The target is a putative pterin-4-alpha-carbinolamine dehydratase from an Actinomycetota bacterium.

Target sequence: MRYTPLDDEAARALPQLADWNIGDGSISREFQLRSFAVIADFVRDVISASDRLDHHPDIDIRYPNRVFIRVTTHAVGGLSTHDVELATEIDSISRRV

Starting minibinder: MDEKEKKKVAEEFLKALEEEAEKNPKLKEKLKGFSIKPQIVEFNDLPDALIIRLKKGDNSFVFVHLFDEDEEESVKELKKQFKKFLKKIAQ

Backbone model:
Amino acid sequence: MRYTPLDDEAARALPQLADWNIGDGSISREFQLRSFAVIADFVRDVISASDRLDHHPDIDIRYPNRVFIRVTTHAVGGLSTHDVELATEIDSISRRV
Amino acid sequence: MDEKEKKKVAEEFLKALEEEAEKNPKLKEKLKGFSIKPQIVEFNDLPDALIIRLKKGDNSFVFVHLFDEDEEESVKELKKQFKKFLKKIAQ
């Protein structure tokens, strides 16, 4: 197993996850974007980063301009360092779109 | 920071915790029976973290320190944050 487990308390203490909701072994965040069309750009870039990092979130597109993202590491039954790295990349993508 | 330097910072934290517990009977009593579990967590593109768990059954306190490039600044910042952390525990 290449994932380093993190319990929810440790994840809550990480400044990189300050904008994420943490509970029950997952992290989640809702992104409100400029328009429905911008969602396509955001989701494309999230999927591309997820493939590159080999770690994939649940992505829920909500009309008119919201995307809800949830990340967890099933292999450890909770959170890992990979969730933090993906969440940080997703935050970065959200600032570029 | 390399692995040796990160371990040194973790050791300095544990030493500082022991020293503060010896000086403060309320803190020492509060932490009686707690396990102290330091863990260095490495990231690919993020600063590595020292995560220190103080745990006894369902009681826990978690302290996180993010490593920078300078060992001396990491220890200085850790001691500053450590005093704030201990103030909360002793209350």

Every structure, gain and loss described here was estimated by computer, not measured.

The first trial made the binder replacements V41->H + L46->T + R53->H + V64->Y, and greatly underperformed the starting design in silico. V41, L46 and V64 had made nonpolar contacts with target L6, V84 and A13 respectively, while R53 formed a salt bridge with target D7. The variant could not be placed reliably, perhaps because it disturbed both kinds of interaction.

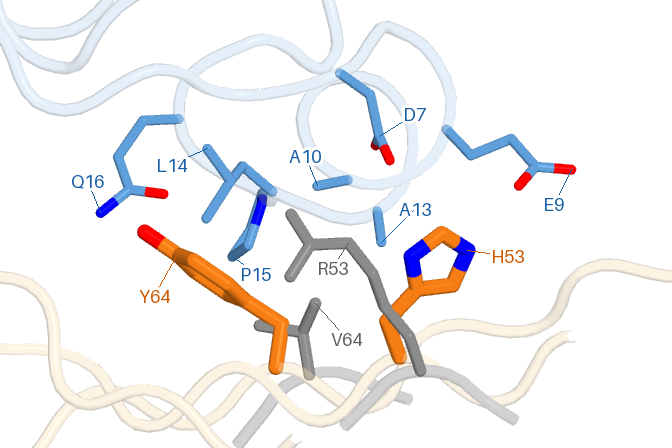
V64->Y and R53->H overlaid on the earlier pose, with old side chains in gray, new ones in orange, and target residues including D7 and A13 in blue. In every panel, a dashed line is a polar contact in that particular model; only those that persist from model to model count as bonds in the text.

With E42->L + L46->I + A49->Q + R53->E, trial 2 was expected to be a much weaker binder than the start. No dependable pose emerged. Reversing the charge at binder position 53 would set an acid against target D7, and glutamine may have crowded the spot where A49 grazed target L14.

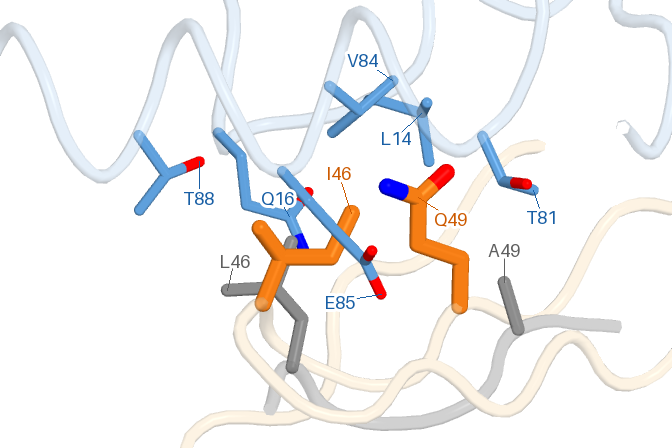
L46->I and A49->Q on the earlier pose, near target L14, Q16, V84 and T88.

Trial 3, L78->M alone, outperformed the start in silico and became the best design so far. Neither side chain, in the binder's third helix, kept steady contact with the target. Elsewhere, binder D45 gained a backbone hydrogen bond to target E85, and binder V64 reached target L14. The benefit was presumably indirect.

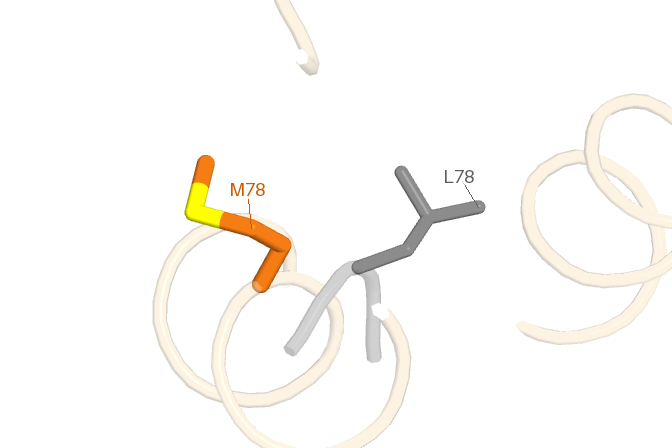
L78->M in the binder, with no target residue close enough to draw.

F43->M, in trial 4, was expected to bind far more weakly than the best design so far. From a binder loop, the phenylalanine had rested against target T81, V84 and E85. Methionine kept only T81, and binder D45 lost its backbone hydrogen bond. A flexible chain apparently could not cover this helical surface as a broad ring did.

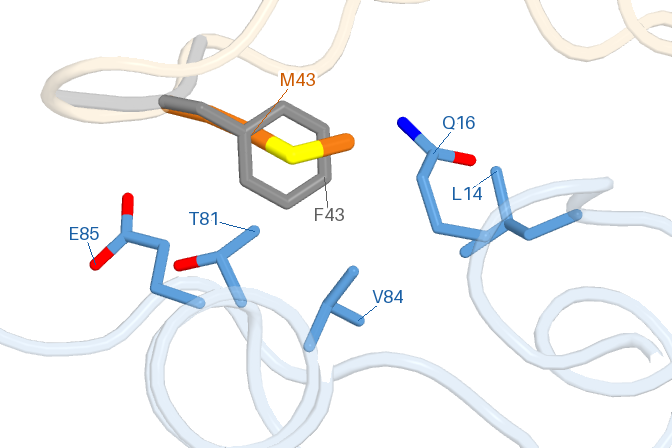
F43->M beside target T81, V84 and E85.

Trial 5 combined V41->E + E42->I + F43->I and underperformed badly in silico. Its placement was uncertain, but it removed the same ring and put a charge where binder V41 had met target L6. Either could have been costly.

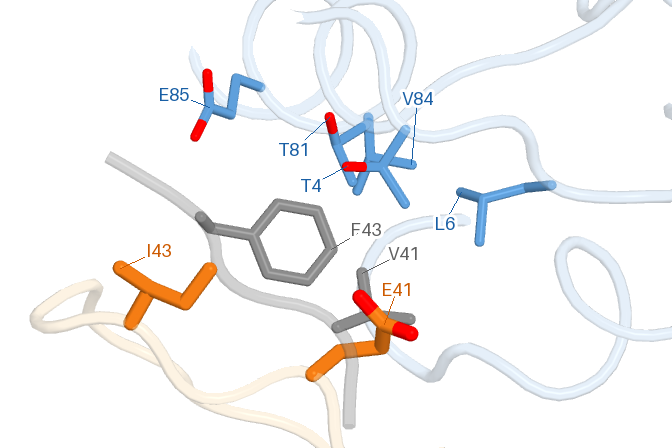
F43->I and V41->E on the earlier pose, with target L6, T81, V84 and E85.

A49->G + R53->H + V64->I made trial 6 a much weaker predicted binder, with no trustworthy pose. Histidine is shorter than arginine and mostly uncharged, so it probably could not sustain the salt bridge to target D7. Isoleucine also added bulk where binder V64 had lain against target A13 and L14.

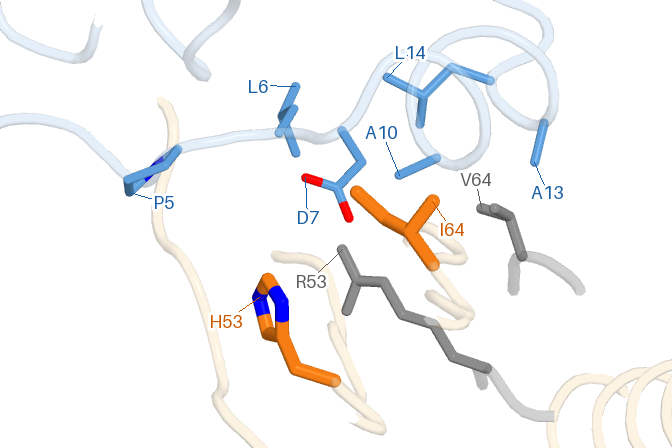
V64->I and R53->H near target D7, A10, A13 and L14.

In trial 7, Q39->L + E42->Y + F43->Y + R53->P fell far behind the best design so far in silico. The new contacts could not be established. Proline removed the positive partner of target D7 and may have distorted the binder's second strand, while tyrosine added a hydroxyl to a ring already nestled against the target.

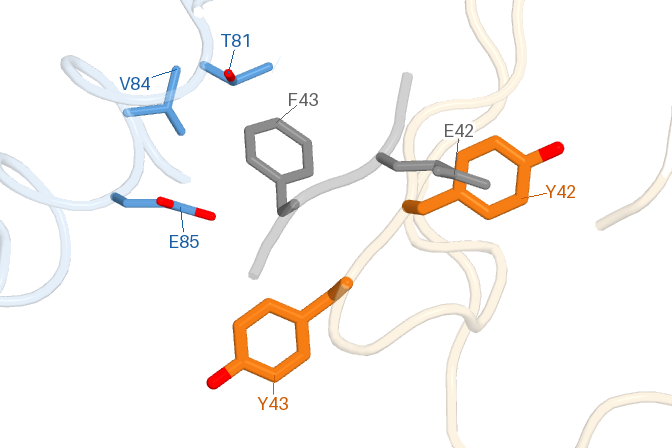
F43->Y and E42->Y on the earlier pose, facing target T81, V84 and E85.

Trial 8, E42->R + L46->F + A49->L + V62->T, was expected to be a far weaker binder. Binder L46 had fitted against target V84, E85 and T88, and binder V62 against target E9 and A13. Larger side chains at 46 and 49 might have crowded the interface, but without a reliable pose that remained a guess.

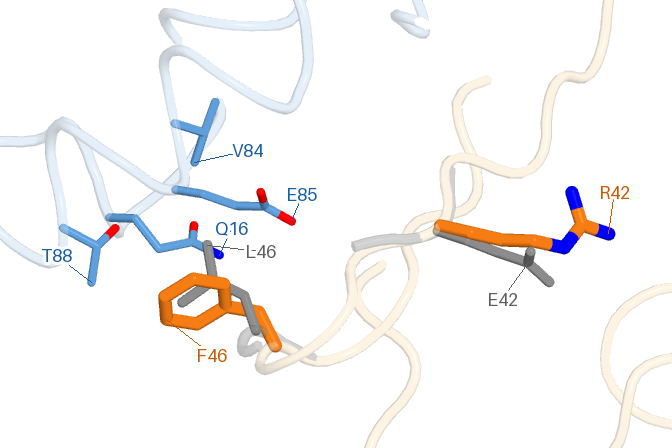
L46->F and E42->R with target Q16, V84, E85 and T88.

Trial 9 introduced D2->T + D45->N + S60->R + F82->L and outperformed the best design so far in silico, so all four were kept. S60, on the binder's third strand, had by then only brushed target E9, whereas the longer, positive arginine lay along it and formed a salt bridge. That plausibly helped, though it was not tested alone. Binder position 45 lost its backbone hydrogen bond to target E85, and positions 2 and 82 made no steady target contact.

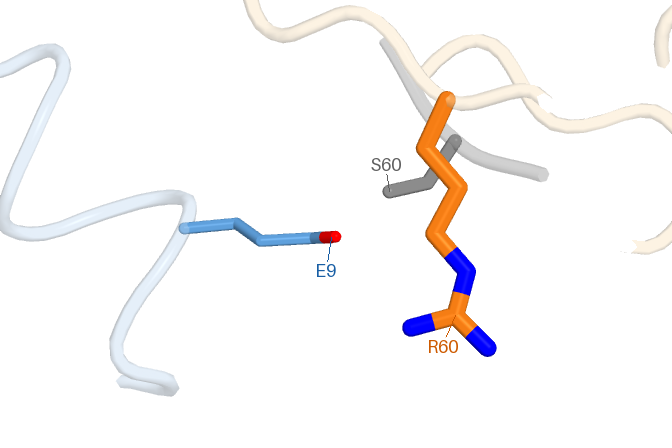
S60->R beside target E9.

Predicted binding dropped sharply with V41->A + N45->F + L46->R in trial 10. Alanine met target T4 instead of L6, and phenylalanine touched target L53 and made a backbone hydrogen bond to E85. Arginine formed a salt bridge with target E89 and kept T88, but gave up V84 and E85. Even with added hydrogen bonds from binder Q39 and E42, the new contacts apparently could not repay the lost nonpolar ones.

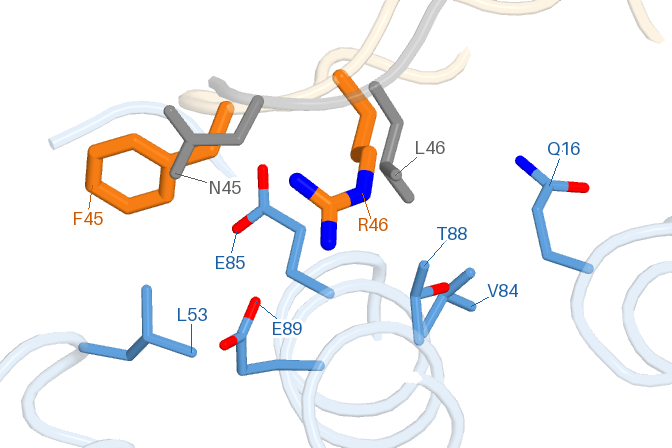
L46->R and N45->F among target L53, V84, E85, T88 and E89.

Trial 11, A21->K + N44->D + V64->A, was expected to be a stronger binder and became the best design so far. Binder D44 kept the backbone hydrogen bond to target E85 despite bringing a like charge close, and neighboring N45 gained backbone and side-chain hydrogen bonds to that glutamate. Binder A64 still met target A13, binder I51 eased away from target A10, and position 21 stayed out of the interface. Better hydrogen bonding from the loop may explain the gain, but no single replacement could be credited.

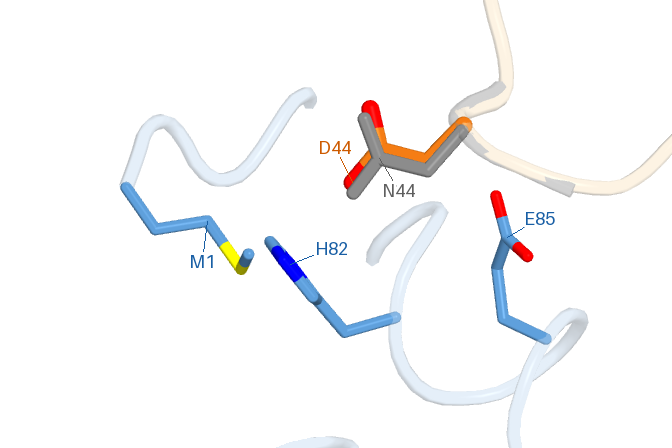
N44->D near target M1, H82 and E85.

I51->V + F63->W + A64->R, in trial 12, underperformed that design by a wide margin in silico and gave no credible pose. A long, charged arginine may not have fitted where alanine faced target A13. Binder I51 had touched the target only lightly, and F63 had made no steady contact.

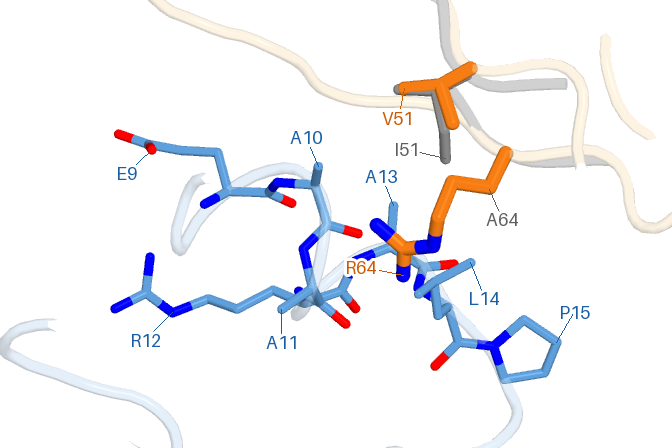
A64->R and I51->V on the earlier pose, by target A10, A13 and L14.

Trial 13 tried N45->L + I51->V + R53->E + R60->M, and much weaker binding was predicted. The salt bridges to target D7 and E9 both disappeared, and binder E53 put a negative charge beside the former. Leucine kept the backbone hydrogen bond to target E85 but could not make the side-chain one. Added nonpolar contacts, including valine against target A10, seemed poor compensation.

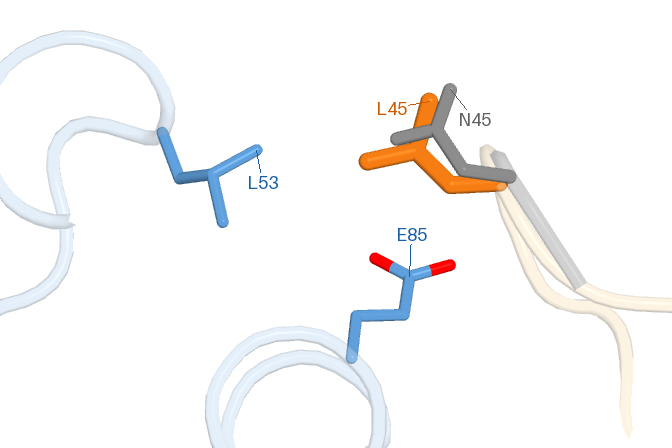
N45->L beside target L53 and E85.

In trial 14, E42->Y + A49->E + R60->Y + L66->F heavily underperformed in silico. With its pose unresolved, the possible causes included losing the salt bridge to target E9, placing an acid near target L14, and enlarging the leucine that had leaned on target P15 and Q16.

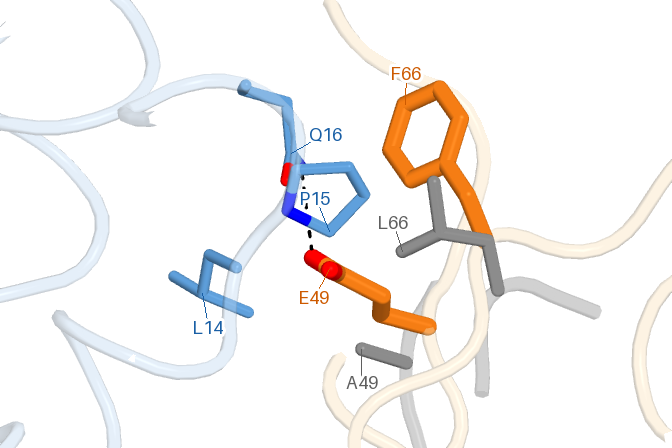
L66->F and A49->E with target L14, P15 and Q16.

The single replacement A49->S, trial 15, was expected to be a weaker binder. Alanine on the binder's second strand had skimmed target L14, and serine skimmed both L14 and Q16. These contacts did not explain the loss, although a hydroxyl may be unwelcome beside a leucine.

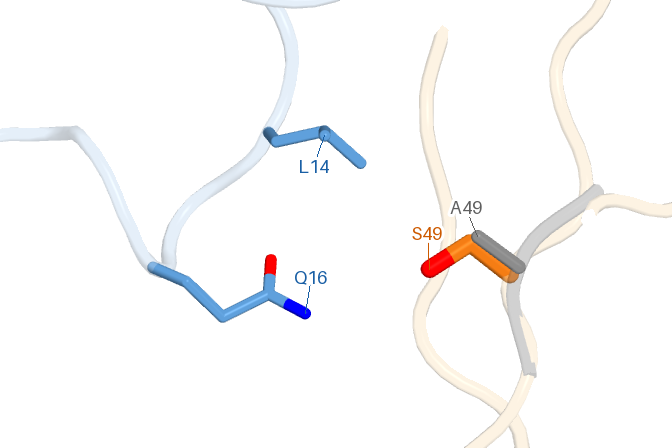
A49->S next to target L14 and Q16.

Trial 16, F34->H + F43->M + I52->V + L66->V, underperformed in silico. Methionine at 43 again held target T81 but lost V84 and E85, while the shorter valine at 66 kept target P15 but lost Q16. Binder N45 also lost a hydrogen bond to target E85. Positions 34 and 52 had no steady target contact, so the thinner interface was the likelier cause.

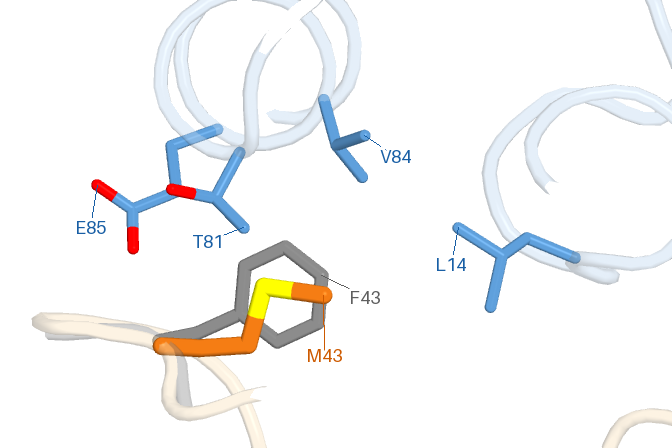
F43->M with target L14, T81, V84 and E85.

A far weaker binder was predicted from V41->L + I51->E + A64->L in trial 17, which could not be positioned with confidence. Both leucines added bulk where smaller side chains had met target L6 and A13, and glutamate brought a charge toward the target's nonpolar A10 and L14. Any of these may have spoiled the fit.

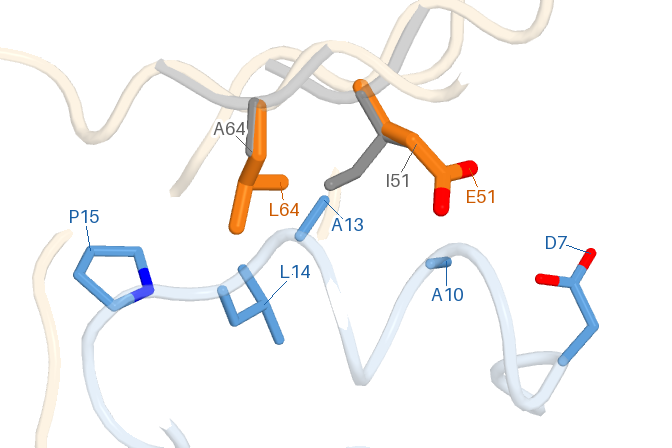
A64->L and I51->E on the earlier pose, near target D7, A10, A13 and L14.

Trial 18 made Q39->E + F43->Y + V62->K and greatly underperformed in silico, leaving no clear pose. Lysine put a long, charged chain where a compact valine had met target E9 and A13. Tyrosine at 43 was again suspect, though it came with other replacements.

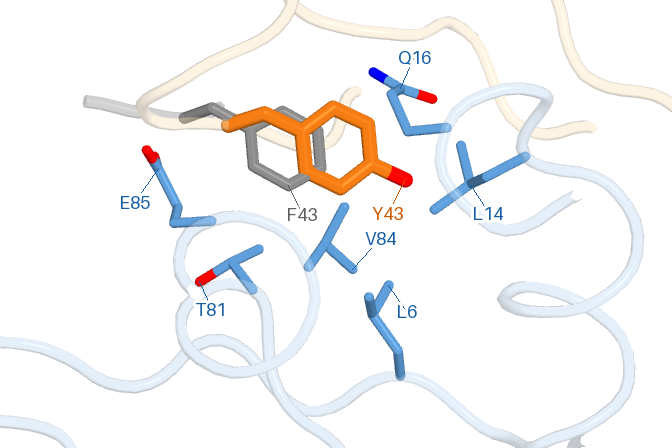
F43->Y on the earlier pose, among target L14, T81, V84 and E85.

With R53->K + A64->G + L66->I, trial 19 was expected to bind much more weakly than the best design so far. Lysine preserved the salt bridge to target D7, but glycine nearly lost target A13, and isoleucine held target P15 without Q16. Although binder I51 gained contact with target A10 and L14, those losses, or a strand loosened by glycine, may have mattered more.

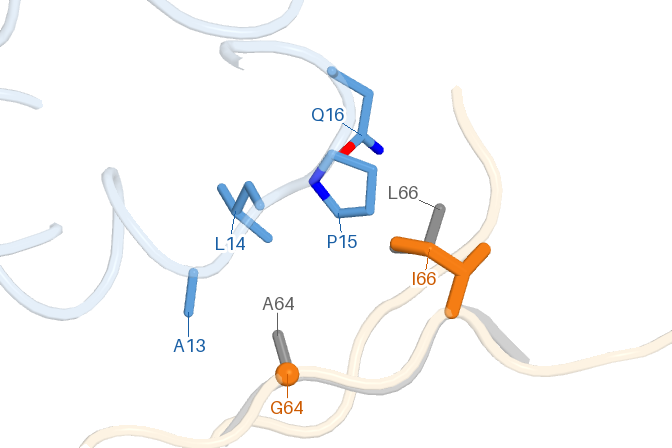
L66->I and A64->G beside target A13, L14, P15 and Q16.

The best design overall came from trial 11. It carried D2->T + A21->K + N44->D + D45->N + S60->R + V64->A + L78->M + F82->L, far outperformed the start in silico, and had a confidently predicted interface.

Final sequence: MTEKEKKKVAEEFLKALEEEKEKNPKLKEKLKGFSIKPQIVEFDNLPDALIIRLKKGDNRFVFAHLFDEDEEESVKEMKKQLKKFLKKIAQ

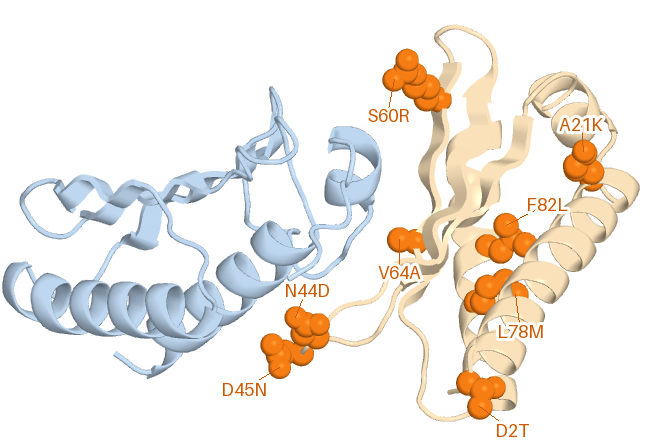
The whole final complex, with the target in pale blue, the binder in pale orange, and side chains that differ from the start as orange spheres.

Against this target, the predictions favor a binder loop that covers the helix bearing target T81, V84, E85 and T88. That means phenylalanine at binder position 43, leucine at 46, and hydrogen bonds to target E85 from positions 44 and 45, here aspartate and asparagine. On the binder's strands, they favor arginines at 53 and 60 to pair with target D7 and E9. Modest nonpolar side chains complete the interface: binder V41 against target L6, V62 and A64 against target A13, and L66 against target P15 and Q16.

The clearest things to avoid, each tested alone, are methionine at binder position 43 and serine at 49. Less directly, the combined replacements argue against removing the salt bridges, putting an acid opposite target D7, adding charge or bulk at the nonpolar contacts, and trimming position 64 all the way to glycine.